Client: The site on this META domain-containing protein from Rhodobacterales is an exposed strand edge, where backbone hydrogen-bonding groups lie among charged and greasy side chains. How does a minibinder satisfy both?

The target is: MRAAASLALALSLLSSVAMAGDLGPRLGPDGAWQVIELDGAEIAPSDNVVVSFNAGRISGNSGCNRFSGSYDLTRGLSFGGLAMTRMACPGRRGELEASFTAAMDRVNDWRFTDVEGAGTELQLLRDARPVLRALLQP

The starting binder is: MFRLVVKLKNGKKKTVMKAPANTEDAKKYFKRYLELNKDEIEGRKGELFDGETAKEPIAELQV

A model of the two together, with the target as the first chain:
């Protein structure tokens, strides 16, 4: 038997296998997400509410304190307890932090949307309804 | 990653992306999406794609 035939068969067997449930790539694209809406209320860039995803971790700013934690995709989406810095923020920034924390505790799912001309939007969901909407920062 | 492509009543296309475990779960998710958002969606329908780069839909969903 000549070896030339075995090379052609090897090329025909190339396949890619993707495992369902891989956590990191399923929340892609990676990057920082500027929150633009929280529980139906508009959030401005100056409010500094930002979430980032990297290697199974979530981090960012609640409008007052920085936070970090883990996420789990096995039952949709859930976050472990968020560790936060402890700066006191009076007024709106403190209220934003409380609202952000409460919304994140309710999250049980996610999706991405992309409307022609508007860019990629992340939606964090409770029971199929957005509780947080964010745009990918450049 | 599965994609549902819909046409909004304002004429723009919207892509909704989700990573369910299989096609059956994708169809269930995206039919619920259509039900909840049908007032904004032309024809209350969308095309379902399996993968970020697939050029042909695997189904049309309508509610």
């Amino acid at each position: 038997m000549r070896a030339a035939a075995s090379l052609a068969l090897a090329l025909s067997l190339l396949s890619s296998v993707a495992m369902a449930g891989d956590l990191g790539p399923r929340l892609g694209p990676d990057g920082a997400w500027q929150v633009i809406e929280l529980d139906g209320a508009e959030i401005a860039p100056s409010d500094n509410v930002v979430v980032s995803f990297n290697a199974g971790r979530i981090s960012g700013n609640s409008g007052c304190n920085r936070f970090s934690g883990s996420y789990d995709l096995t039952r949709g989406l859930s976050f472990g307890g968020l560790a936060m810095t402890r700066m006191a923020c009076p007024g709106r920034r403190g209220e934003l932090e409380a609202s952000f924390t409460a919304a994140m505790d309710r999250v049980n799912d996610w999706r991405f949307t992309d409307v022609e001309g508007a860019g990629t939007e992340l939606q964090l969901l409770r029971d199929a309804r957005p509780v947080l909407r964010a745009l990918l920062q450049p | 990653m599965f994609r549902l492509v819909v046409k909004l009543k304002n004429g723009k296309k919207k892509t909704v992306m989700k990573a369910p475990a299989n096609t059956e779960d994708a169809k269930k998710y995206f039919k619920r999406y259509l039900e909840l958002n049908k007032d904004e969606i032309e024809g209350r329908k969308g095309e379902l794609f399996d993968g970020e780069t697939a050029k042909e839909p695997i189904a049309e969903l309508q509610v």

Consultant: The binder's second strand, around Lys12 to Lys18, pairs with the target's backbone between Trp110 and Glu116, while its first helix meets the target's Arg111. These structures and binding effects may be plausible, but all are computed rather than measured.

Client: The first step swaps the binder's lysine 13 to arginine, lysine 18 to histidine and tyrosine 33 to leucine. What happens?

Consultant: Predicted affinity decreases sharply. Arg13 keeps the backbone hydrogen bond to the target's Glu116, but His18 trades a salt bridge with the target's Asp109 for a hydrogen bond. On the target, Arg111 loses His18's position as a partner and is only grazed by Leu33, and Thr113 loses the binder's Met17. No single swap can be blamed.

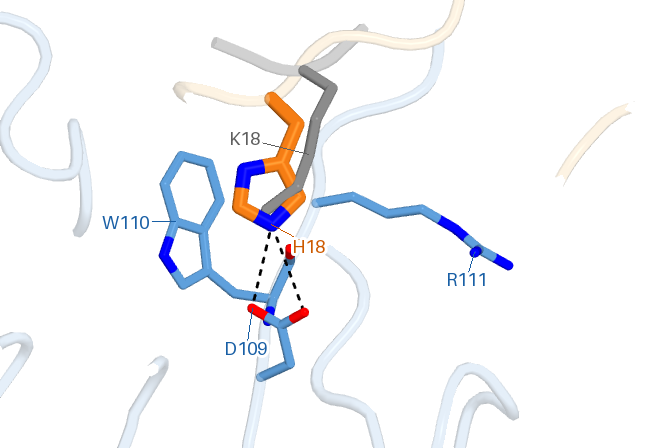
Lysine 18 to histidine beside the target's Asp109, Trp110 and Arg111, with the old side chain gray, the new one orange and target residues blue. These views use one predicted model apiece and draw its polar contacts as dashes; the text goes by what most predictions agree on, which may be fewer bonds.

Client: What about valine 16 to tyrosine, methionine 17 to phenylalanine and alanine 19 to aspartate?

Consultant: That is predicted to bind far worse, with no reliable placement on the target. The original residues cover the target's Trp110, Phe112 and Thr113. Two bulky rings and a new charge may not fit there, though their effects cannot be separated.

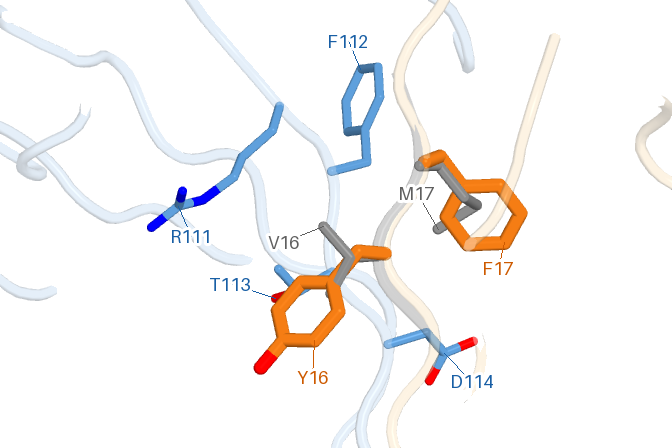
Methionine 17 to phenylalanine and valine 16 to tyrosine, overlaid on the earlier pose by target residues Arg111 to Asp114.

Client: And methionine 1 to leucine, lysine 13 to phenylalanine and lysine 18 to arginine?

Consultant: Together they are predicted to weaken binding greatly, leaving the pose uncertain. Met1 only brushes the target's Arg26, whereas the lysines hold the ends of the strand pairing, so they are the likelier suspects.

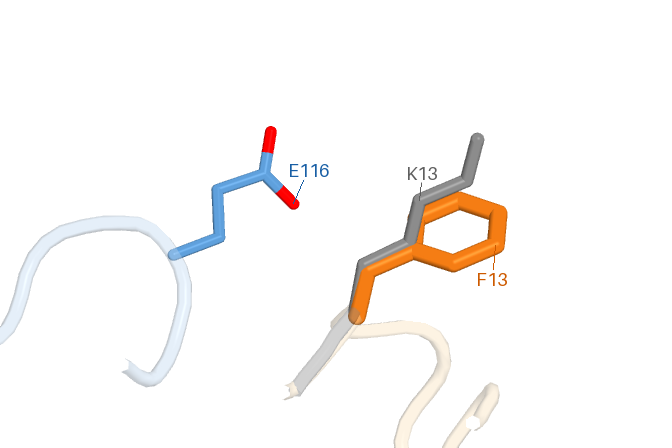
Lysine 13 to phenylalanine, overlaid on the earlier pose near the target's Glu116.

Client: How does lysine 14 to arginine do alone?

Consultant: Predicted affinity decreases. Lysine lies across the target's Thr113 and Val115, while arginine reaches only Val115. The charge is unchanged, so side-chain shape probably matters.

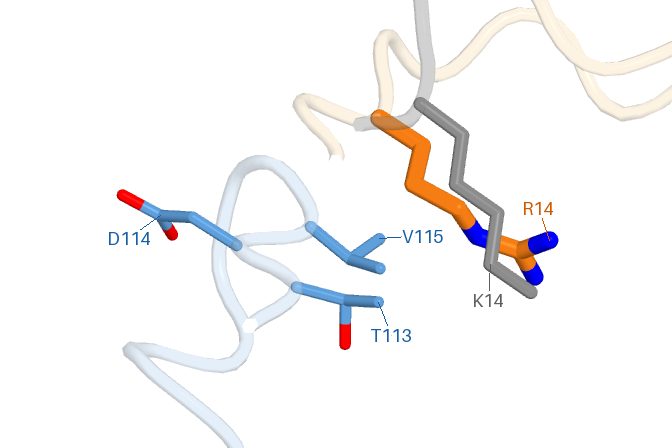
Lysine 14 to arginine beside the target's Thr113, Asp114 and Val115.

Client: Threonine 15 to glycine?

Consultant: It is predicted to bind worse, although the backbone hydrogen bond to the target's Asp114 survives. Branched threonine favors a strand, and flexible glycine probably makes that shape costlier to hold.

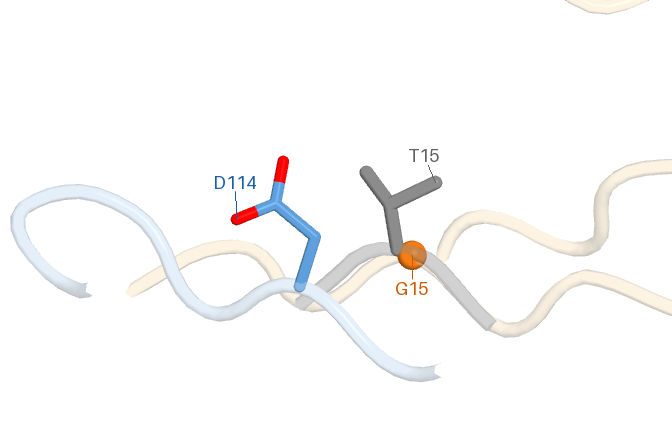
Threonine 15 to glycine opposite the target's Asp114.

Client: Proline 20 to lysine?

Consultant: This swap is predicted to strengthen binding and is carried forward. Neither residue touches the target consistently at this stage, so contacts don't explain the gain. Removing proline may free the binder's loop.

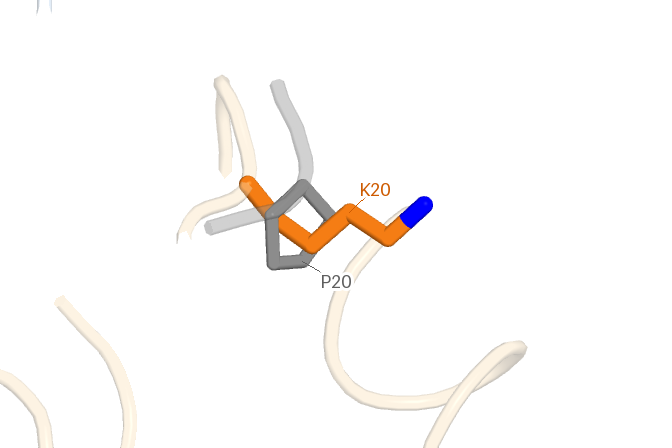
Proline 20 to lysine, with no target residue close enough to draw.

Client: With Lys20 in place, what does lysine 12 to tyrosine do?

Consultant: It is predicted to weaken binding relative to the best design so far. Tyrosine keeps contact with the target's Val115 and adds Glu116, but that does not pay off. Lysine's positive charge may better suit this acidic neighborhood.

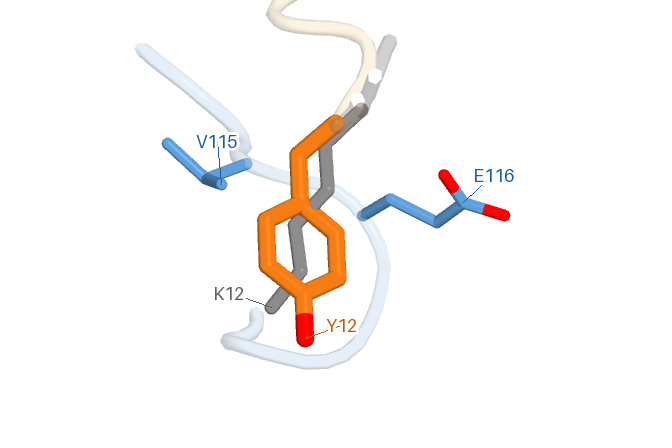
Lysine 12 to tyrosine by the target's Val115 and Glu116.

Client: Threonine 15 to proline?

Consultant: Predicted affinity decreases steeply, and no dependable pose emerges. Proline has no backbone NH and distorts strands, so it probably disrupts the pairing with the target's Asp114.

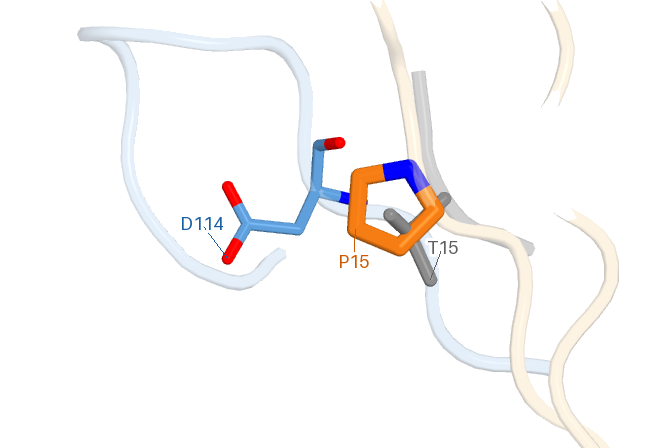
Threonine 15 to proline, overlaid on the earlier pose opposite the target's Asp114.

Client: Suppose the step combines lysine 14 to glutamate, valine 16 to arginine and arginine 32 to histidine.

Consultant: The variant is predicted to bind much worse and cannot be placed with confidence. Lys14 and Val16 both rest on the target's Thr113, while Arg32 merely skims its Ala128. Reversing one charge and adding another may spoil the strand's fit, but no swap is isolated.

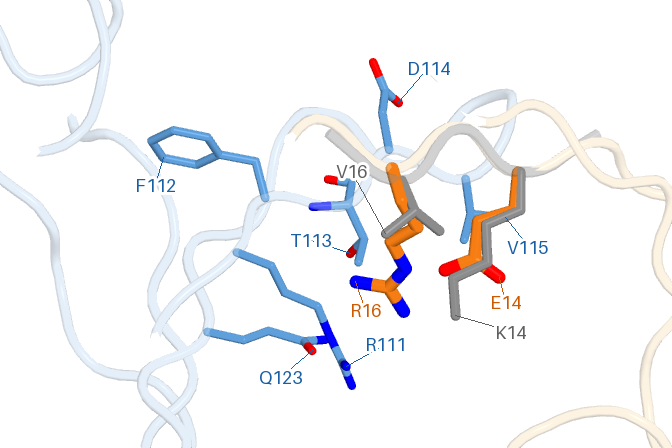
Valine 16 to arginine and lysine 14 to glutamate, overlaid on the earlier pose by the target's Arg111 to Val115 and Gln123.

Client: Leucine 36 to glycine?

Consultant: Predicted affinity is about the same, and leucine stays. Glycine gives up only a faint contact with the target's Ala128, which apparently contributes little.

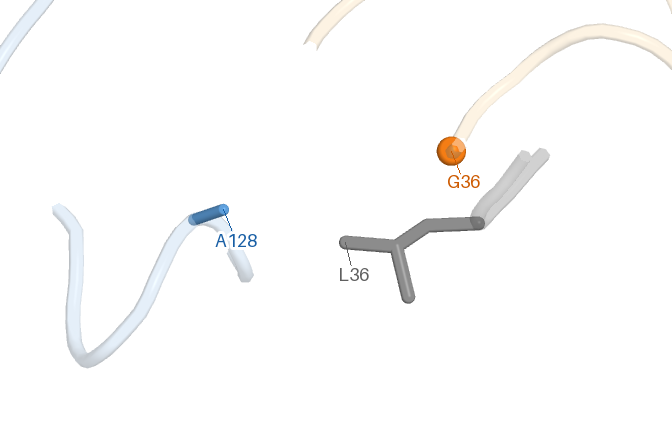
Leucine 36 to glycine near the target's Ala128.

Client: Leucine 8 to phenylalanine?

Consultant: That is predicted to weaken binding severely, with no trustworthy pose. Leu8, on the binder's first strand, hardly reaches the target's Val115, so that contact explains little. The larger ring may disturb the binder's own packing.

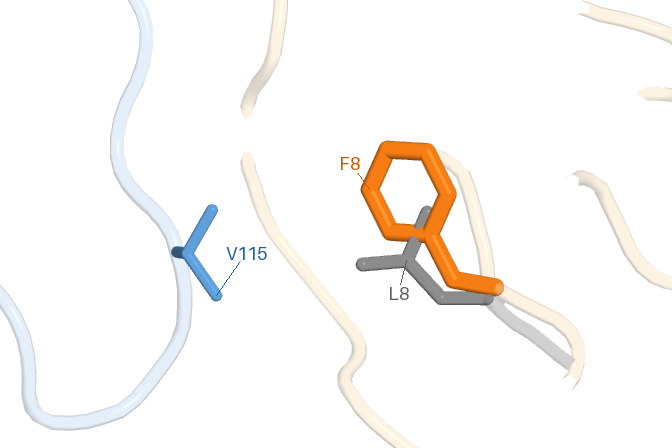
Leucine 8 to phenylalanine, overlaid on the earlier pose near the target's Val115.

Client: Leucine 36 to asparagine?

Consultant: Predicted binding is essentially unchanged, so the swap is not kept. Asparagine grazes the target's Ala128 as leucine does, again suggesting a tolerant position.

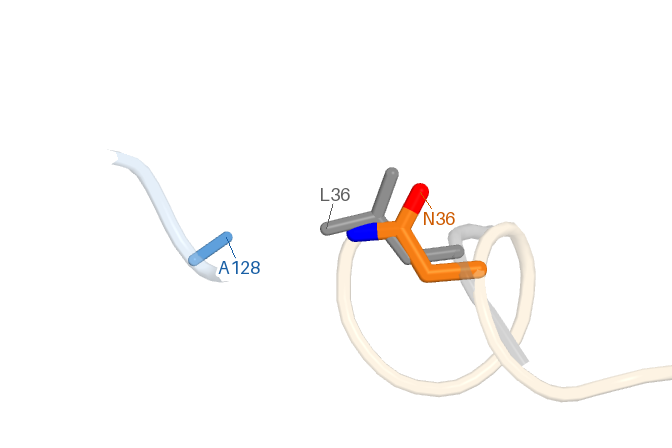
Leucine 36 to asparagine near the target's Ala128.

Client: Alanine 19 to tyrosine?

Consultant: Predicted affinity increases, and Tyr19 joins the best design so far. Alanine touches only the target's Trp110, while tyrosine also reaches Pro25 in a neighboring target loop. Aromatic rings sit well against proline, and the added coverage probably helps.

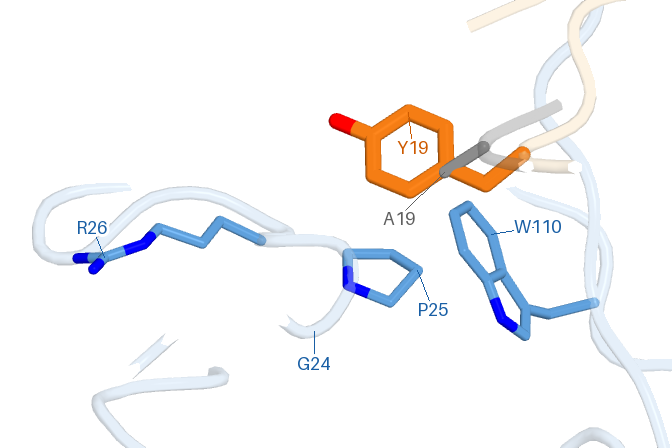
Alanine 19 to tyrosine by the target's Gly24, Pro25, Arg26 and Trp110.

Client: Tyrosine 33 to glutamate?

Consultant: It is predicted to bind far worse. Glutamate stays against the target's Arg111 and forms a salt bridge, but Arg111 loses its hydrogen bond with the binder's Tyr29 and its contact with Lys18. An exposed ion pair seems a poor trade for that arrangement.

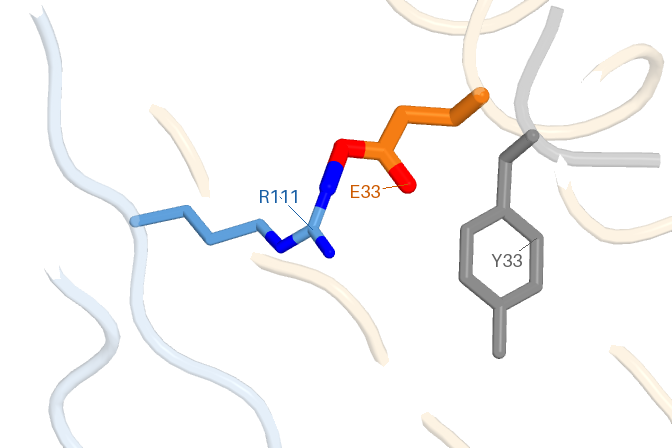
Tyrosine 33 to glutamate beside the target's Arg111.

Client: What of asparagine 22 to serine, tyrosine 29 to phenylalanine and glutamate 47 to lysine?

Consultant: The set is predicted to strengthen binding, and all three are kept. Phe29 gives up the hydrogen bond to the target's Arg111 and instead nestles against that residue and Leu125. The binder's Tyr19 leaves the target's Trp110 and gains Gly28, Pro29 and Phe112, while the binder's Lys18 loses its packing against Trp110 and Arg111. Positions 22 and 47 make no lasting target contact, so greasier packing at 29 is a tempting explanation, but the credit belongs to the set.

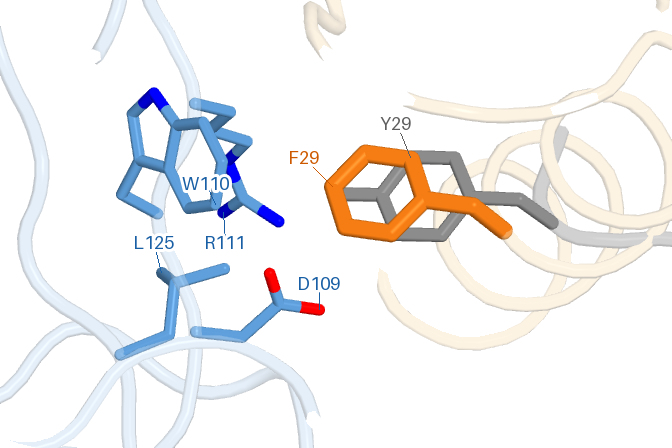
Tyrosine 29 to phenylalanine by the target's Asp109, Trp110, Arg111 and Leu125.

Client: On that design, lysine 12 to glutamine?

Consultant: Predicted affinity decreases greatly. Glutamine loses hold of the target's Val115 and the pose shifts: the binder's Lys18 no longer hydrogen-bonds to the target's Trp110 backbone, and Tyr19 leaves the target's Gly28 and Pro29. Taken with the tyrosine result, this suggests that position 12 benefits from both a long nonpolar stem and a positive tip.

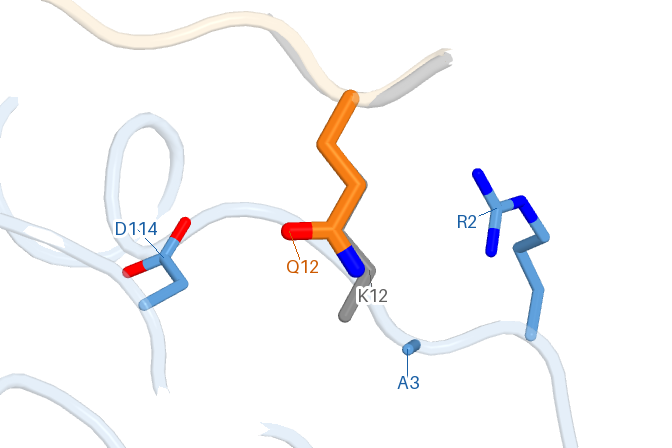
Lysine 12 to glutamine, with the old binder overlaid on the new pose, near the target's Arg2, Ala3 and Asp114.

Client: Tyrosine 33 to phenylalanine?

Consultant: This is predicted to weaken binding drastically, and the pose becomes unreliable. Only a hydroxyl is removed, so a ring against the target's Arg111 seems insufficient. Tyr33 shows no hydrogen bond to the target, so contacts don't reveal why the hydroxyl matters.

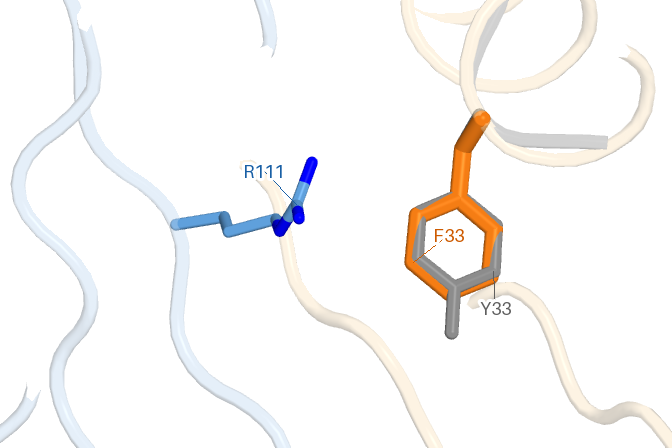
Tyrosine 33 to phenylalanine, overlaid on the earlier pose beside the target's Arg111.

Client: And lysine 14 to tyrosine, threonine 15 to asparagine and arginine 32 to methionine?

Consultant: That combination is predicted to bind much worse, without a credible pose. Met32 removes a positive charge near the target's Arg129, which might seem helpful. However, the other swaps replace the lysine spanning the target's Thr113 and Val115 and a strand-favoring threonine, and may outweigh any relief.

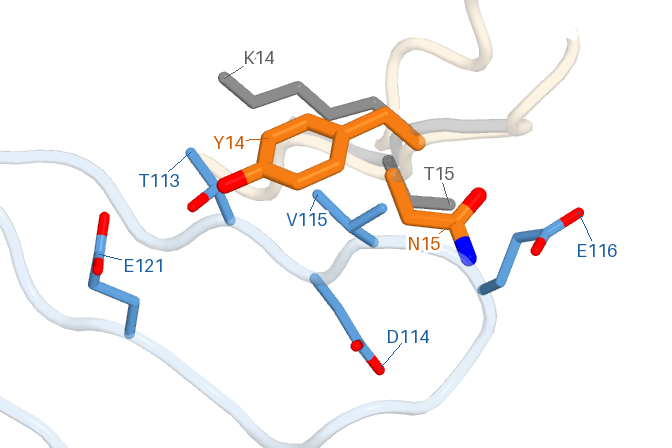
Lysine 14 to tyrosine and threonine 15 to asparagine, overlaid on the earlier pose by the target's Thr113 to Glu116 and Glu121.

Client: Which design comes out best overall?

Consultant: The one carrying Tyr19, Lys20, Ser22, Phe29 and Lys47. It is predicted to bind far better than the start, with a confidently modelled interface in which Lys20 now rests against the target's Trp110.

Its sequence is: MFRLVVKLKNGKKKTVMKYKASTEDAKKFFKRYLELNKDEIEGRKGKLFDGETAKEPIAELQV

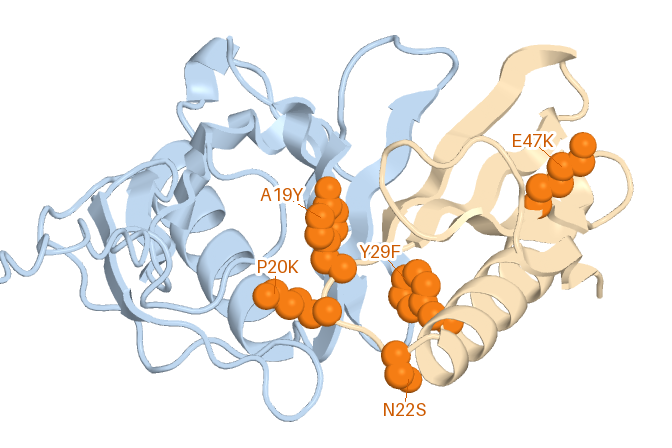
The whole final complex, with the target pale blue, the binder pale orange and side chains that differ from the start as orange spheres.

Client: So what does this target want from a binder?

Consultant: The predictions favor an intact edge strand, with binder positions 13, 15 and 17 hydrogen-bonding to the backbone of the target's Glu116, Asp114 and Phe112. They favor lysines at 12 and 14 over the target's Val115, threonine at 15, and a lysine at 18 that reaches the target's Asp109. Val16 and Met17 cover the target's Thr113, though neither is varied alone.

Beyond the strand, they favor tyrosine at 19 against the target's loop from Leu27 to Pro29, lysine over proline at 20, and tyrosine at 33 against the target's Arg111. Phenylalanine at 29, by the target's Leu125, is favored as part of a set, and position 36 appears tolerant.

They argue against glycine or proline at 15, extra bulk at 8, and even conservative swaps at 14 and 33. An added contact or salt bridge does not by itself improve predicted affinity.